Scientist: The residue that catches my eye on this target, a tetratricopeptide repeat-containing protein, is an arginine on a helix, a long side chain with a full positive charge at its tip. Here are the sequences, the binder being an antibody Fv.

Target: MTAVSRVLNDIVSLRMSHCRAEQAAGAAQYHLAVQHYRACLEAAECRQDCQAVQFFALKLSGCYEQMGLPEKAAHFRALANVEDLPGLLG

Starting design: VH: QVQLVQSGAEVKKPGASVKVSCKVSGYSLTHSNIHWVRQAPGKGLEWMGGFISYFGETIYAQKFQGRVTMTEDTSTDTAYMELSSLRSEDTAVYYCATEYFIDDTDDFSQPWGQGTLVTVSS VL: QSVVTQPPSVSAAPGQKVTISCSGSSSNGFDFFVSWYQQLPGTAPKLLIYDNSKRPSGIPDRFSGSKSGTSATLGITGLQTGDEADYYCGTWDDSPASEVFGGGTKLTVL

Predicted structure:
């Protein structure tokens, strides 16, 4: 076993973090929400799960928009709209 | 190969506590989340709680809030579940399990412990 | 807490196909994700299917999973007598946060 990654490396942890992110965003705690959504996005990228990457990037874009950080929001919105990302292949 | 080996069967009286151990080999607890599932005789599976080690967070199922404590000792790769104020309905087989994606593959592994029977009787 | 429903039992002859259904609530914003477990008598559950349709290594491809909306299906083809077991689906519920298992389905191979 070579579990040296520091990403969320199982399904239950991913789902728990997704749930935490949704709860935080619903309570307008966007700084907490982005921490959990970023962990989810990183896990999706490591697994090359393009649909999950698009999903979590859209969630991150929304959070950054609410935080008044339009450059980060635009970055993640662009990531959410690209179906074949070079970084996802590599 | 990842293996989870649990402590032996326990017989407890109502009102006591039980602490079940789950030793993990072949995988580091610093990169894993142990969760606990129990099964009363003849009944289905019931999730008790688990960790997100990445954030150091624990979620306990609402039914067990206030009675359960889940801890890990990374120096011995052993997880623990302690259930207090035992009643007869807590008689069950208690399982630990972990899961992880295998690096550089799309494979997934979810090893389970062998189970620990806890019997609560007067 | 959400209710996840399975038929209590199913049966079929050796060599046939059977399906086991699982229905319940969805997770917030990212589809209903289902795992399927086999529990042989006297043993711990074993994961058959994760993430709706994926098989861990070592699980034969005669076990398959699919999902449509809040309903999921485990399919087993080429039934063998060794497939007699209890089968559980599991899913995540956000409110309150918990893994939730279906009540289980006993498969009898006649």
């Amino acid at each position: 076993m070579t579990a040296v990654s520091r990403v969320l490396n199982d399904i239950v942890s991913l789902r728990m973090s997704h749930c935490r992110a949704e709860q935080a965003a619903g309570a307008a705690q966007y700084h907490l929400a982005v921490q959990h959504y970023r962990a989810c996005l990183e896990a999706a990228e490591c697994r090359q799960d393009c649909q999950a990457v698009q999903f979590f990037a859209l969630k991150l874009s929304g959070c950054y928009e609410q935080m008044g950080l339009p450059e980060k929001a635009a970055h993640f919105r662009a990531l959410a709209n690209v179906e074949d990302l070079p970084g996802l292949l590599g | 190969q990842v293996q989870l080996v649990q402590s032996g069967a326990e017989v407890k009286k109502p009102g006591a506590s039980v602490k079940v151990s789950c030793k993990v080999s072949g995988y580091s607890l610093t990169h894993s989340n142990i969760h606990w599932v129990r099964q009363a005789p003849g009944k289905g599976l019931e999730w008790m709680g688990g960790f997100i080690s990445y954030f150091g967070e624990t979620i306990y199922a609402q039914k067990f809030q206030g009675r359960v404590t889940m801890t890990e000792d990374t120096s011995t790769d052993t997880a623990y579940m302690e259930l207090s104020s035992l009643r007869s309905e807590d008689t069950a087989v208690y399982y630990c399990a972990t899961e992880y994606f295998i690096d550089d593959t799309d494979d997934f592994s979810q090893p389970w412990g062998q189970g620990t029977l806890v019997t609560v009787s007067s | 807490q959400s209710v996840v429903t399975q038929p209590p039992s199913v049966s079929a002859a050796p060599g046939q196909k059977v399906t086991i259904s699982c229905s319940g609530s969805s997770s917030n914003g990212f589809d209903f994700f289902v795992s399927w477990y086999q529990q042989l008598p006297g043993t711990a559950p074993k994961l058959l299917i994760y993430d709706n349709s994926k098989r861990p290594s070592g699980i034969p491809d005669r076990f398959s999973g699919s999902k449509s909306g809040t309903s999921a299906t485990l399919g087993i083809t080429g039934l063998q007598t060794g497939d007699e077991a209890d089968y559980y689906c599991g899913t995540w519920d956000d409110s309150p946060a918990s893994e939730v298992f279906g009540g289980g389905t006993k498969l009898t191979v006649l």

Scientist: The arginine is the target's Arg20. Binder residues carry H: or L: for heavy or light chain, numbered straight along each chain. What do we know about how the two fit together?

Colleague: Structures and outcomes alike are computed here, not measured, so whether any candidate really binds is unknown. For the starting design, our first baseline, the model finds no placement it trusts, so I can't say which residues touch the target.

Scientist: Then take the first candidate: H:glycine 26 to lysine in CDR-H1, with L:phenylalanine 30 to leucine in CDR-L1. Tell me plainly whether the pair helps or harms binding.

Colleague: Harms, by prediction, so the baseline stays. The candidate has no trustworthy placement either. One substitution adds a positive charge and the other removes an aromatic ring, but nothing separates their effects.

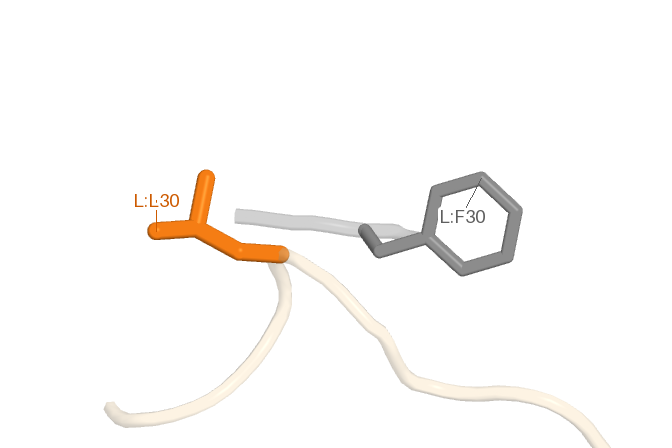
Close-up of L:phenylalanine 30 to leucine, old side chain gray and new one orange; no target residue, which would be blue, is close enough to be drawn. These views use one predicted model apiece and draw its polar contacts as dashes; the text follows the consensus of the predictions, so the two can differ.

Scientist: Next, L:tryptophan 92 to histidine, alone, in CDR-L3. Does this candidate lose affinity for the target?

Colleague: Yes, a loss is predicted, and the baseline is unchanged. The contacts remain unresolved. Histidine is smaller and more polar than tryptophan, so lost greasy surface is a fair guess at the reason.

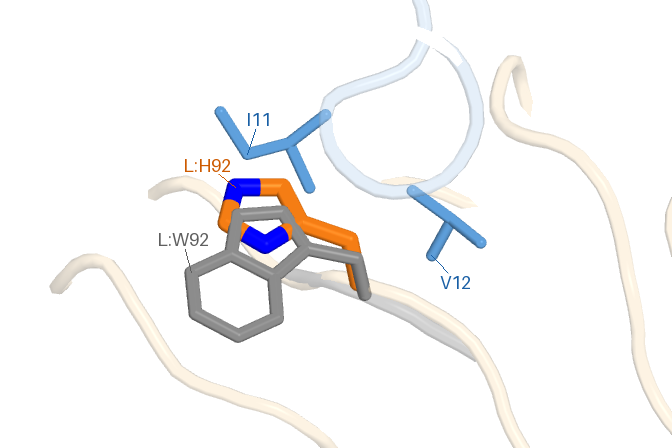
Close-up of L:tryptophan 92 to histidine, with the target's Ile11 and Val12.

Scientist: Now H:glycine 26 to alanine, plus H:phenylalanine 55 to arginine in CDR-H2. What happens to binding?

Colleague: It likely goes down, so we keep the baseline. Alanine is a far gentler change at 26 than lysine. At 55, an aromatic ring gives way to a charged chain, which may be the costlier swap, though the pair can't prove it and no reliable contacts are available.

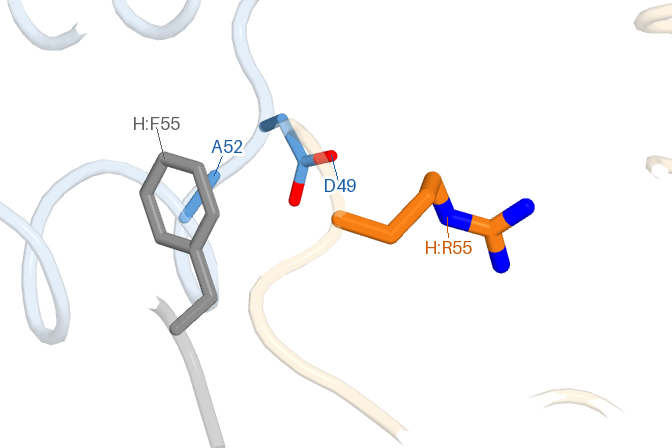
Close-up of H:phenylalanine 55 to arginine, with the target's Asp49 and Ala52.

Scientist: Back in CDR-L3: L:tryptophan 92 to leucine with L:aspartate 94 to arginine. Helps or harms?

Colleague: Harms, the model says, and the baseline holds. Leucine is greasy but smaller than tryptophan and has no ring; arginine reverses a charge. Either could be to blame, and the uncertain placement doesn't settle it.

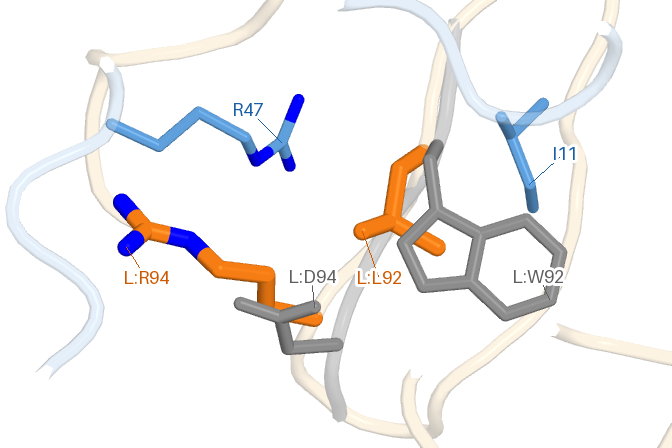
Close-up of L:tryptophan 92 to leucine and L:aspartate 94 to arginine, with the target's Ile11 and Arg47.

Scientist: What about H:histidine 31 to phenylalanine in CDR-H1, together with H:tyrosine 54 to leucine in CDR-H2? Is affinity lost?

Colleague: Yes, that is the prediction; the baseline stands. One position gains an aromatic ring, while the other loses a ring and its hydroxyl. With no dependable contacts, I can't assign the loss to either.

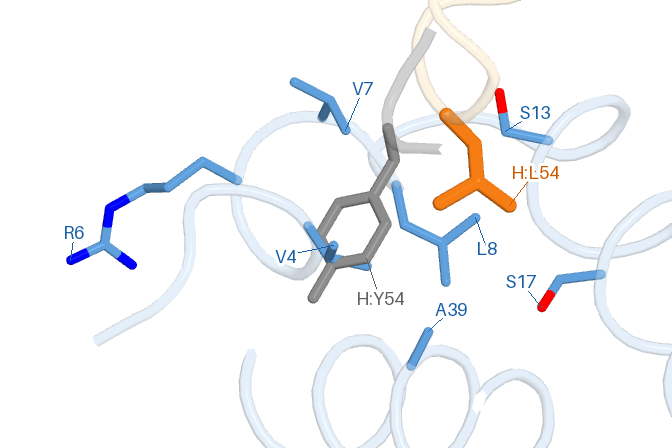
Close-up of H:tyrosine 54 to leucine, with the target's Val4, Arg6, Val7, Leu8, Ser13, Ser17 and Ala39.

Scientist: H:phenylalanine 55 again, this time to leucine and alone. What happens to binding?

Colleague: It is expected to go down, and we stay with the baseline. Leucine keeps the greasy character but not the flat ring, so the ring itself may matter. That would also fit the arginine candidate, though the contacts are still unseen.

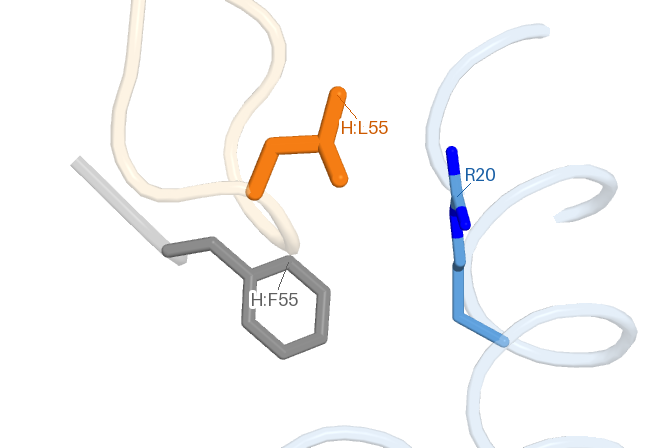
Close-up of H:phenylalanine 55 to leucine, with the target's Arg20.

Scientist: H:histidine 31 to asparagine, with H:tyrosine 100 to valine in CDR-H3. Tell me plainly: help or harm?

Colleague: Harm, as modelled, with no change of baseline. Both substitutions remove a ring, and valine is also much smaller than tyrosine. The two can't be told apart, and the model still can't place the binder securely.

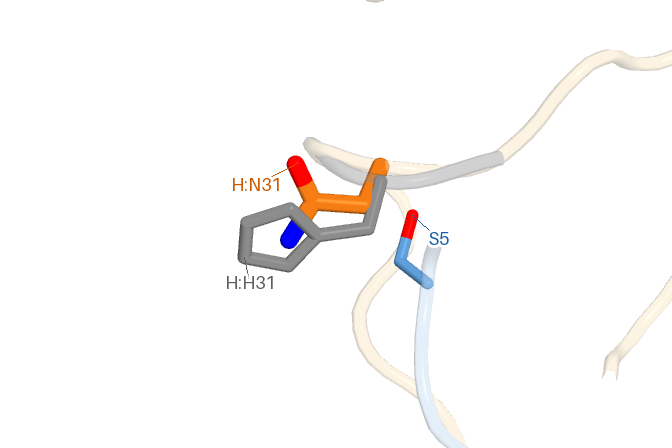
Close-up of H:histidine 31 to asparagine, with the target's Ser5.

Scientist: H:aspartate 103 to proline in CDR-H3, and L:asparagine 28 to aspartate in CDR-L1. Does that candidate lose affinity?

Colleague: It is predicted to, so the baseline remains the starting design. Proline removes a negative charge and stiffens the backbone, while the light chain gains a negative charge. Without a firm placement, I can't choose between those explanations.

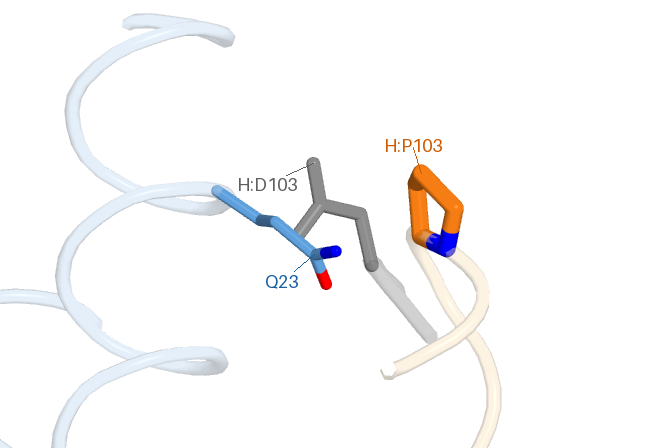
Close-up of H:aspartate 103 to proline, with the target's Gln23.

Scientist: Now L:phenylalanine 33 to tyrosine in CDR-L1, with L:glutamate 99 to glutamine in CDR-L3. The old residues' contacts are unknown. What happens to binding?

Colleague: It likely goes up, by a large margin, and this candidate becomes the baseline. The model now has a placement it trusts. L:Tyr33 packs against the target's Ile11 and Asp49 and hydrogen-bonds to Asp49; L:Gln99 rests on Val12. Tyrosine's added hydroxyl suits an aspartate, and glutamine sheds a charge beside a greasy valine. That is my inference, and the two share the credit.

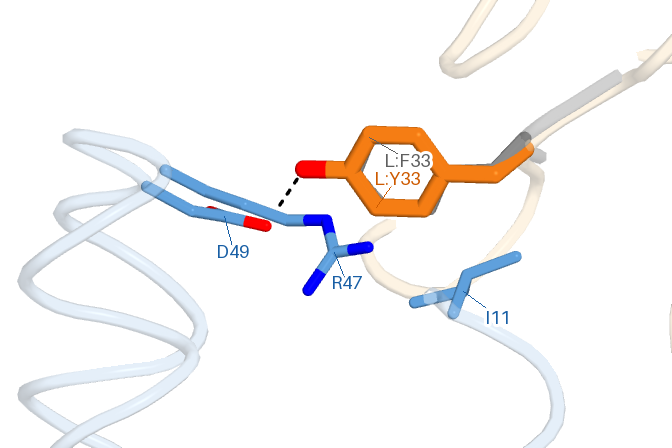
Close-up of L:phenylalanine 33 to tyrosine, with the target's Ile11, Arg47 and Asp49.

Scientist: On the new baseline, H:tyrosine 100 to proline and H:isoleucine 102 to threonine, both in CDR-H3. The tyrosine packs on the target's Ala3 and the isoleucine on Met1. Helps or harms?

Colleague: Harms badly, by prediction; the baseline is kept. H:Pro100 only grazes Asn9 and Asp10, and H:Thr102 holds nothing steadily. H:Tyr27 also loses its contacts with Ala3, Val4 and Ser5. A few new contacts form elsewhere, including a backbone hydrogen bond from H:Asn33 to Asp10. Lost greasy packing is the likely cause, shared between the two.

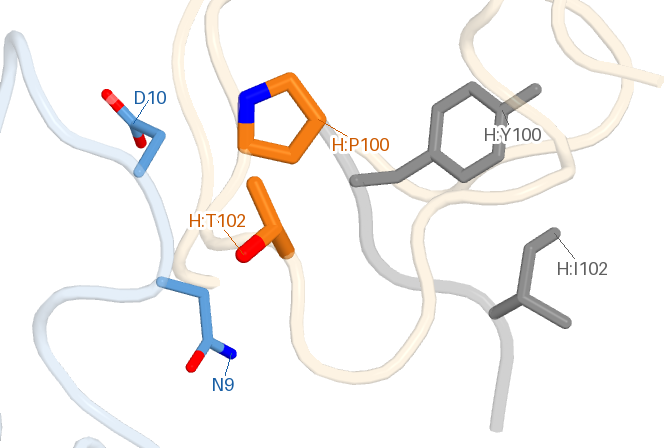
Close-up of H:tyrosine 100 to proline and H:isoleucine 102 to threonine, with the target's Asn9 and Asp10.

Scientist: L:aspartate 93 to threonine in CDR-L3, alone. The aspartate has no steady contact with the target. Is affinity lost all the same?

Colleague: Yes, a plain loss is predicted, and the baseline stands. H:Thr93 would be the wrong chain, so to be exact: L:Thr93 brushes Cys19, but the whole placement shifts. H:His35 gives up hydrogen bonds to Asp10 and Ser13, and H:Trp47 leaves Val12. The direct contacts at 93 don't explain the result; the shift might.

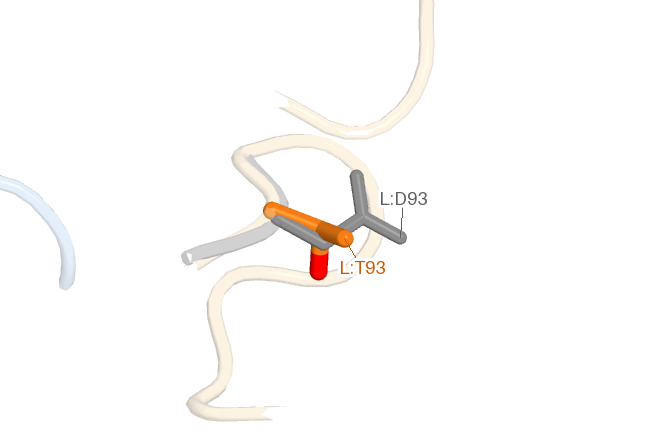
Close-up of L:aspartate 93 to threonine; no target residue is close enough to be drawn.

Scientist: H:histidine 31 to asparagine with L:tryptophan 92 to leucine. The histidine packs on the target's Ser5 and its backbone hydrogen-bonds there; the tryptophan covers Val12, Arg15 and Met16. What happens to binding?

Colleague: It likely drops a long way, so the baseline is retained. H:Asn31 has no steady contact, and L:Leu92 moves to His18 and Cys19 as the placement shifts. H:Tyr27 loses its contacts too, although H:Tyr54 gains Arg6 and Leu8. Leucine is probably too small to replace tryptophan's broad surface, but the blame is shared.

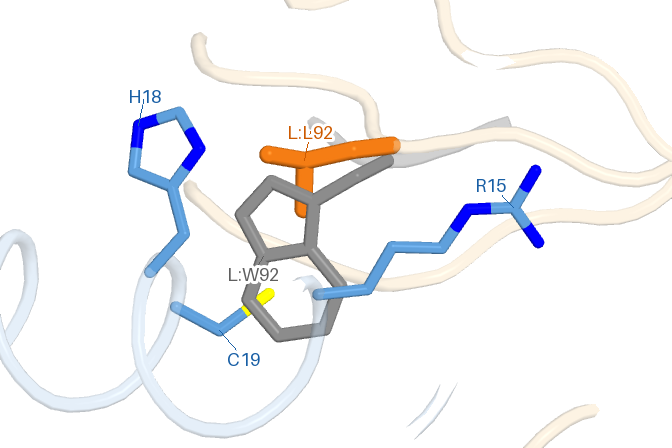
Close-up of L:tryptophan 92 to leucine, with the target's Arg15, His18 and Cys19.

Scientist: H:isoleucine 52 to threonine in CDR-H2, and L:phenylalanine 30 to alanine in CDR-L1. The isoleucine packs on the target's Met16 and Ser17, the phenylalanine on Gln51, Ala52 and Phe55. Help or harm?

Colleague: Severe harm, according to the model, and no new baseline. The trusted placement disappears, so no new contacts can be named. Both substitutions cut greasy bulk, which probably hurts, but I can't divide the damage.

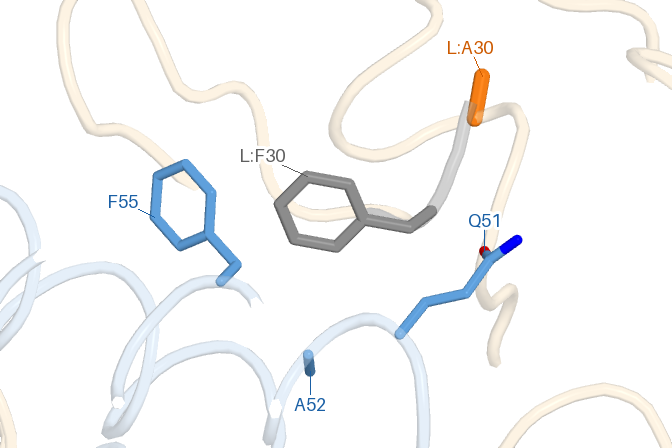
Close-up of L:phenylalanine 30 to alanine, with the target's Gln51, Ala52 and Phe55.

Scientist: H:phenylalanine 101 to glycine in CDR-H3, alone. Its backbone hydrogen-bonds with the backbone of the target's Val4, and it packs on Arg6 and Asn9. Does affinity suffer?

Colleague: Yes, a plain loss is predicted; the baseline carries on. H:Gly101 just grazes Asn9, and the bond to Val4 is gone. So are the contacts H:Tyr27 and H:His31 made with Ser5. Glycine has no side chain to pack, which probably accounts for part of it.

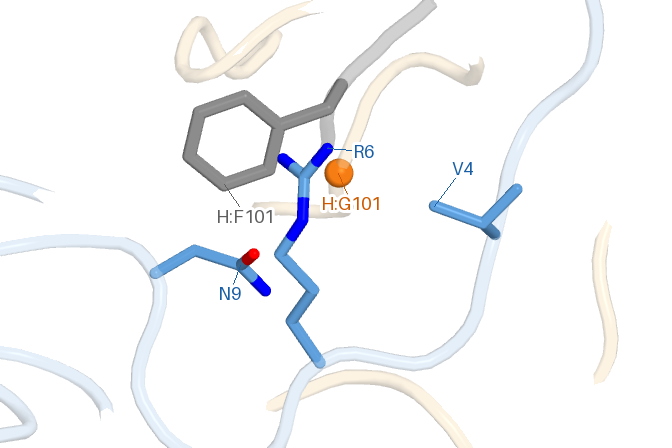
Close-up of H:phenylalanine 101 to glycine, with the target's Val4, Arg6 and Asn9.

Scientist: H:threonine 58 to serine in CDR-H2, alone. The threonine's backbone hydrogen-bonds to the target's Arg20. What happens to binding?

Colleague: It likely goes up, plainly though not hugely, and this candidate becomes the baseline. H:Ser58 keeps the same backbone bond, while H:Tyr27 no longer packs on Val4. Serine is slightly smaller and keeps the hydroxyl, but the contacts don't explain the gain.

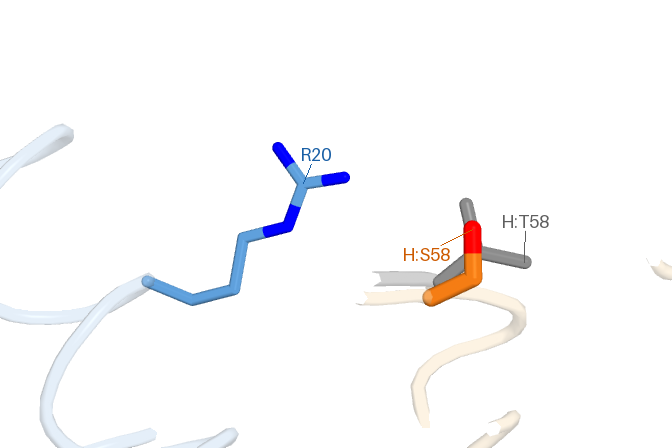
Close-up of H:threonine 58 to serine, with the target's Arg20.

Scientist: So which design finishes best?

Colleague: That last one, predicted to bind far better than the start. It carries L:Tyr33, L:Gln99 and H:Ser58.

Final design: VH: QVQLVQSGAEVKKPGASVKVSCKVSGYSLTHSNIHWVRQAPGKGLEWMGGFISYFGESIYAQKFQGRVTMTEDTSTDTAYMELSSLRSEDTAVYYCATEYFIDDTDDFSQPWGQGTLVTVSS VL: QSVVTQPPSVSAAPGQKVTISCSGSSSNGFDFYVSWYQQLPGTAPKLLIYDNSKRPSGIPDRFSGSKSGTSATLGITGLQTGDEADYYCGTWDDSPASQVFGGGTKLTVL

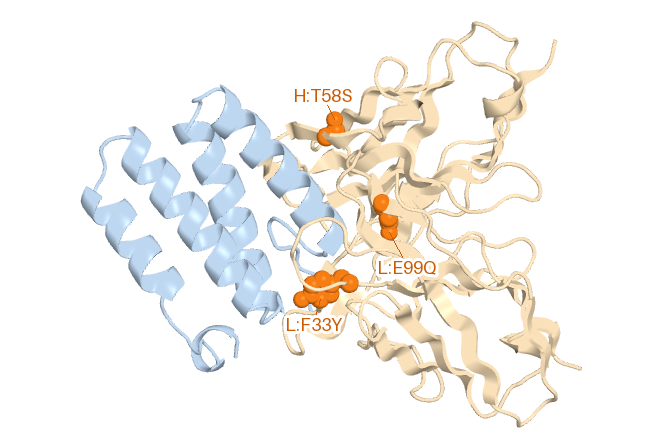
The whole final complex, target pale blue and binder pale orange, with the side chains that differ from the start as orange spheres.

Scientist: What does this target want from a binder?

Colleague: The predictions favor broad, greasy side chains over its helices. L:Trp92 covers Val12, Arg15 and Met16; histidine alone was predicted worse there, and leucine fared no better in company. H:Phe55 packs on Gln35, His36 and Ala39, and even leucine looks like a step down. Keep an aromatic at L:30, beside Ala52, Phe55 and Phe56, and a greasy residue at H:52, though those positions were only tested in pairs.

Scientist: And the loops near the target's start?

Colleague: They favor H:Phe101, whose loss alone is predicted to hurt. H:Tyr100 on Ala3 and H:Ile102 on Met1 look useful, with less certainty because their substitutions came in pairs. H:His31 reaches Ser5 through its backbone, and its replacements were never tested alone.

Scientist: Where does polarity belong?

Colleague: Tyrosine at L:33 meets Asp49, and uncharged glutamine at L:99 sits on Val12; they were tested only together. At H:58, small serine is favored. Your Arg20 gets a salt bridge from H:Glu57, Arg6 one from H:Asp106, and Arg47 one from L:Asp51. Those acids are sensible to keep, though none was tested.

Scientist: What should be avoided?

Colleague: Shrinking the greasy contacts, above all. Be wary of placing positive charge at H:26, H:55 or L:94, where every attempt was predicted worse, always alongside another substitution. And leave L:Asp93 alone: it touches nothing steadily, yet replacing it with threonine is predicted to cost affinity.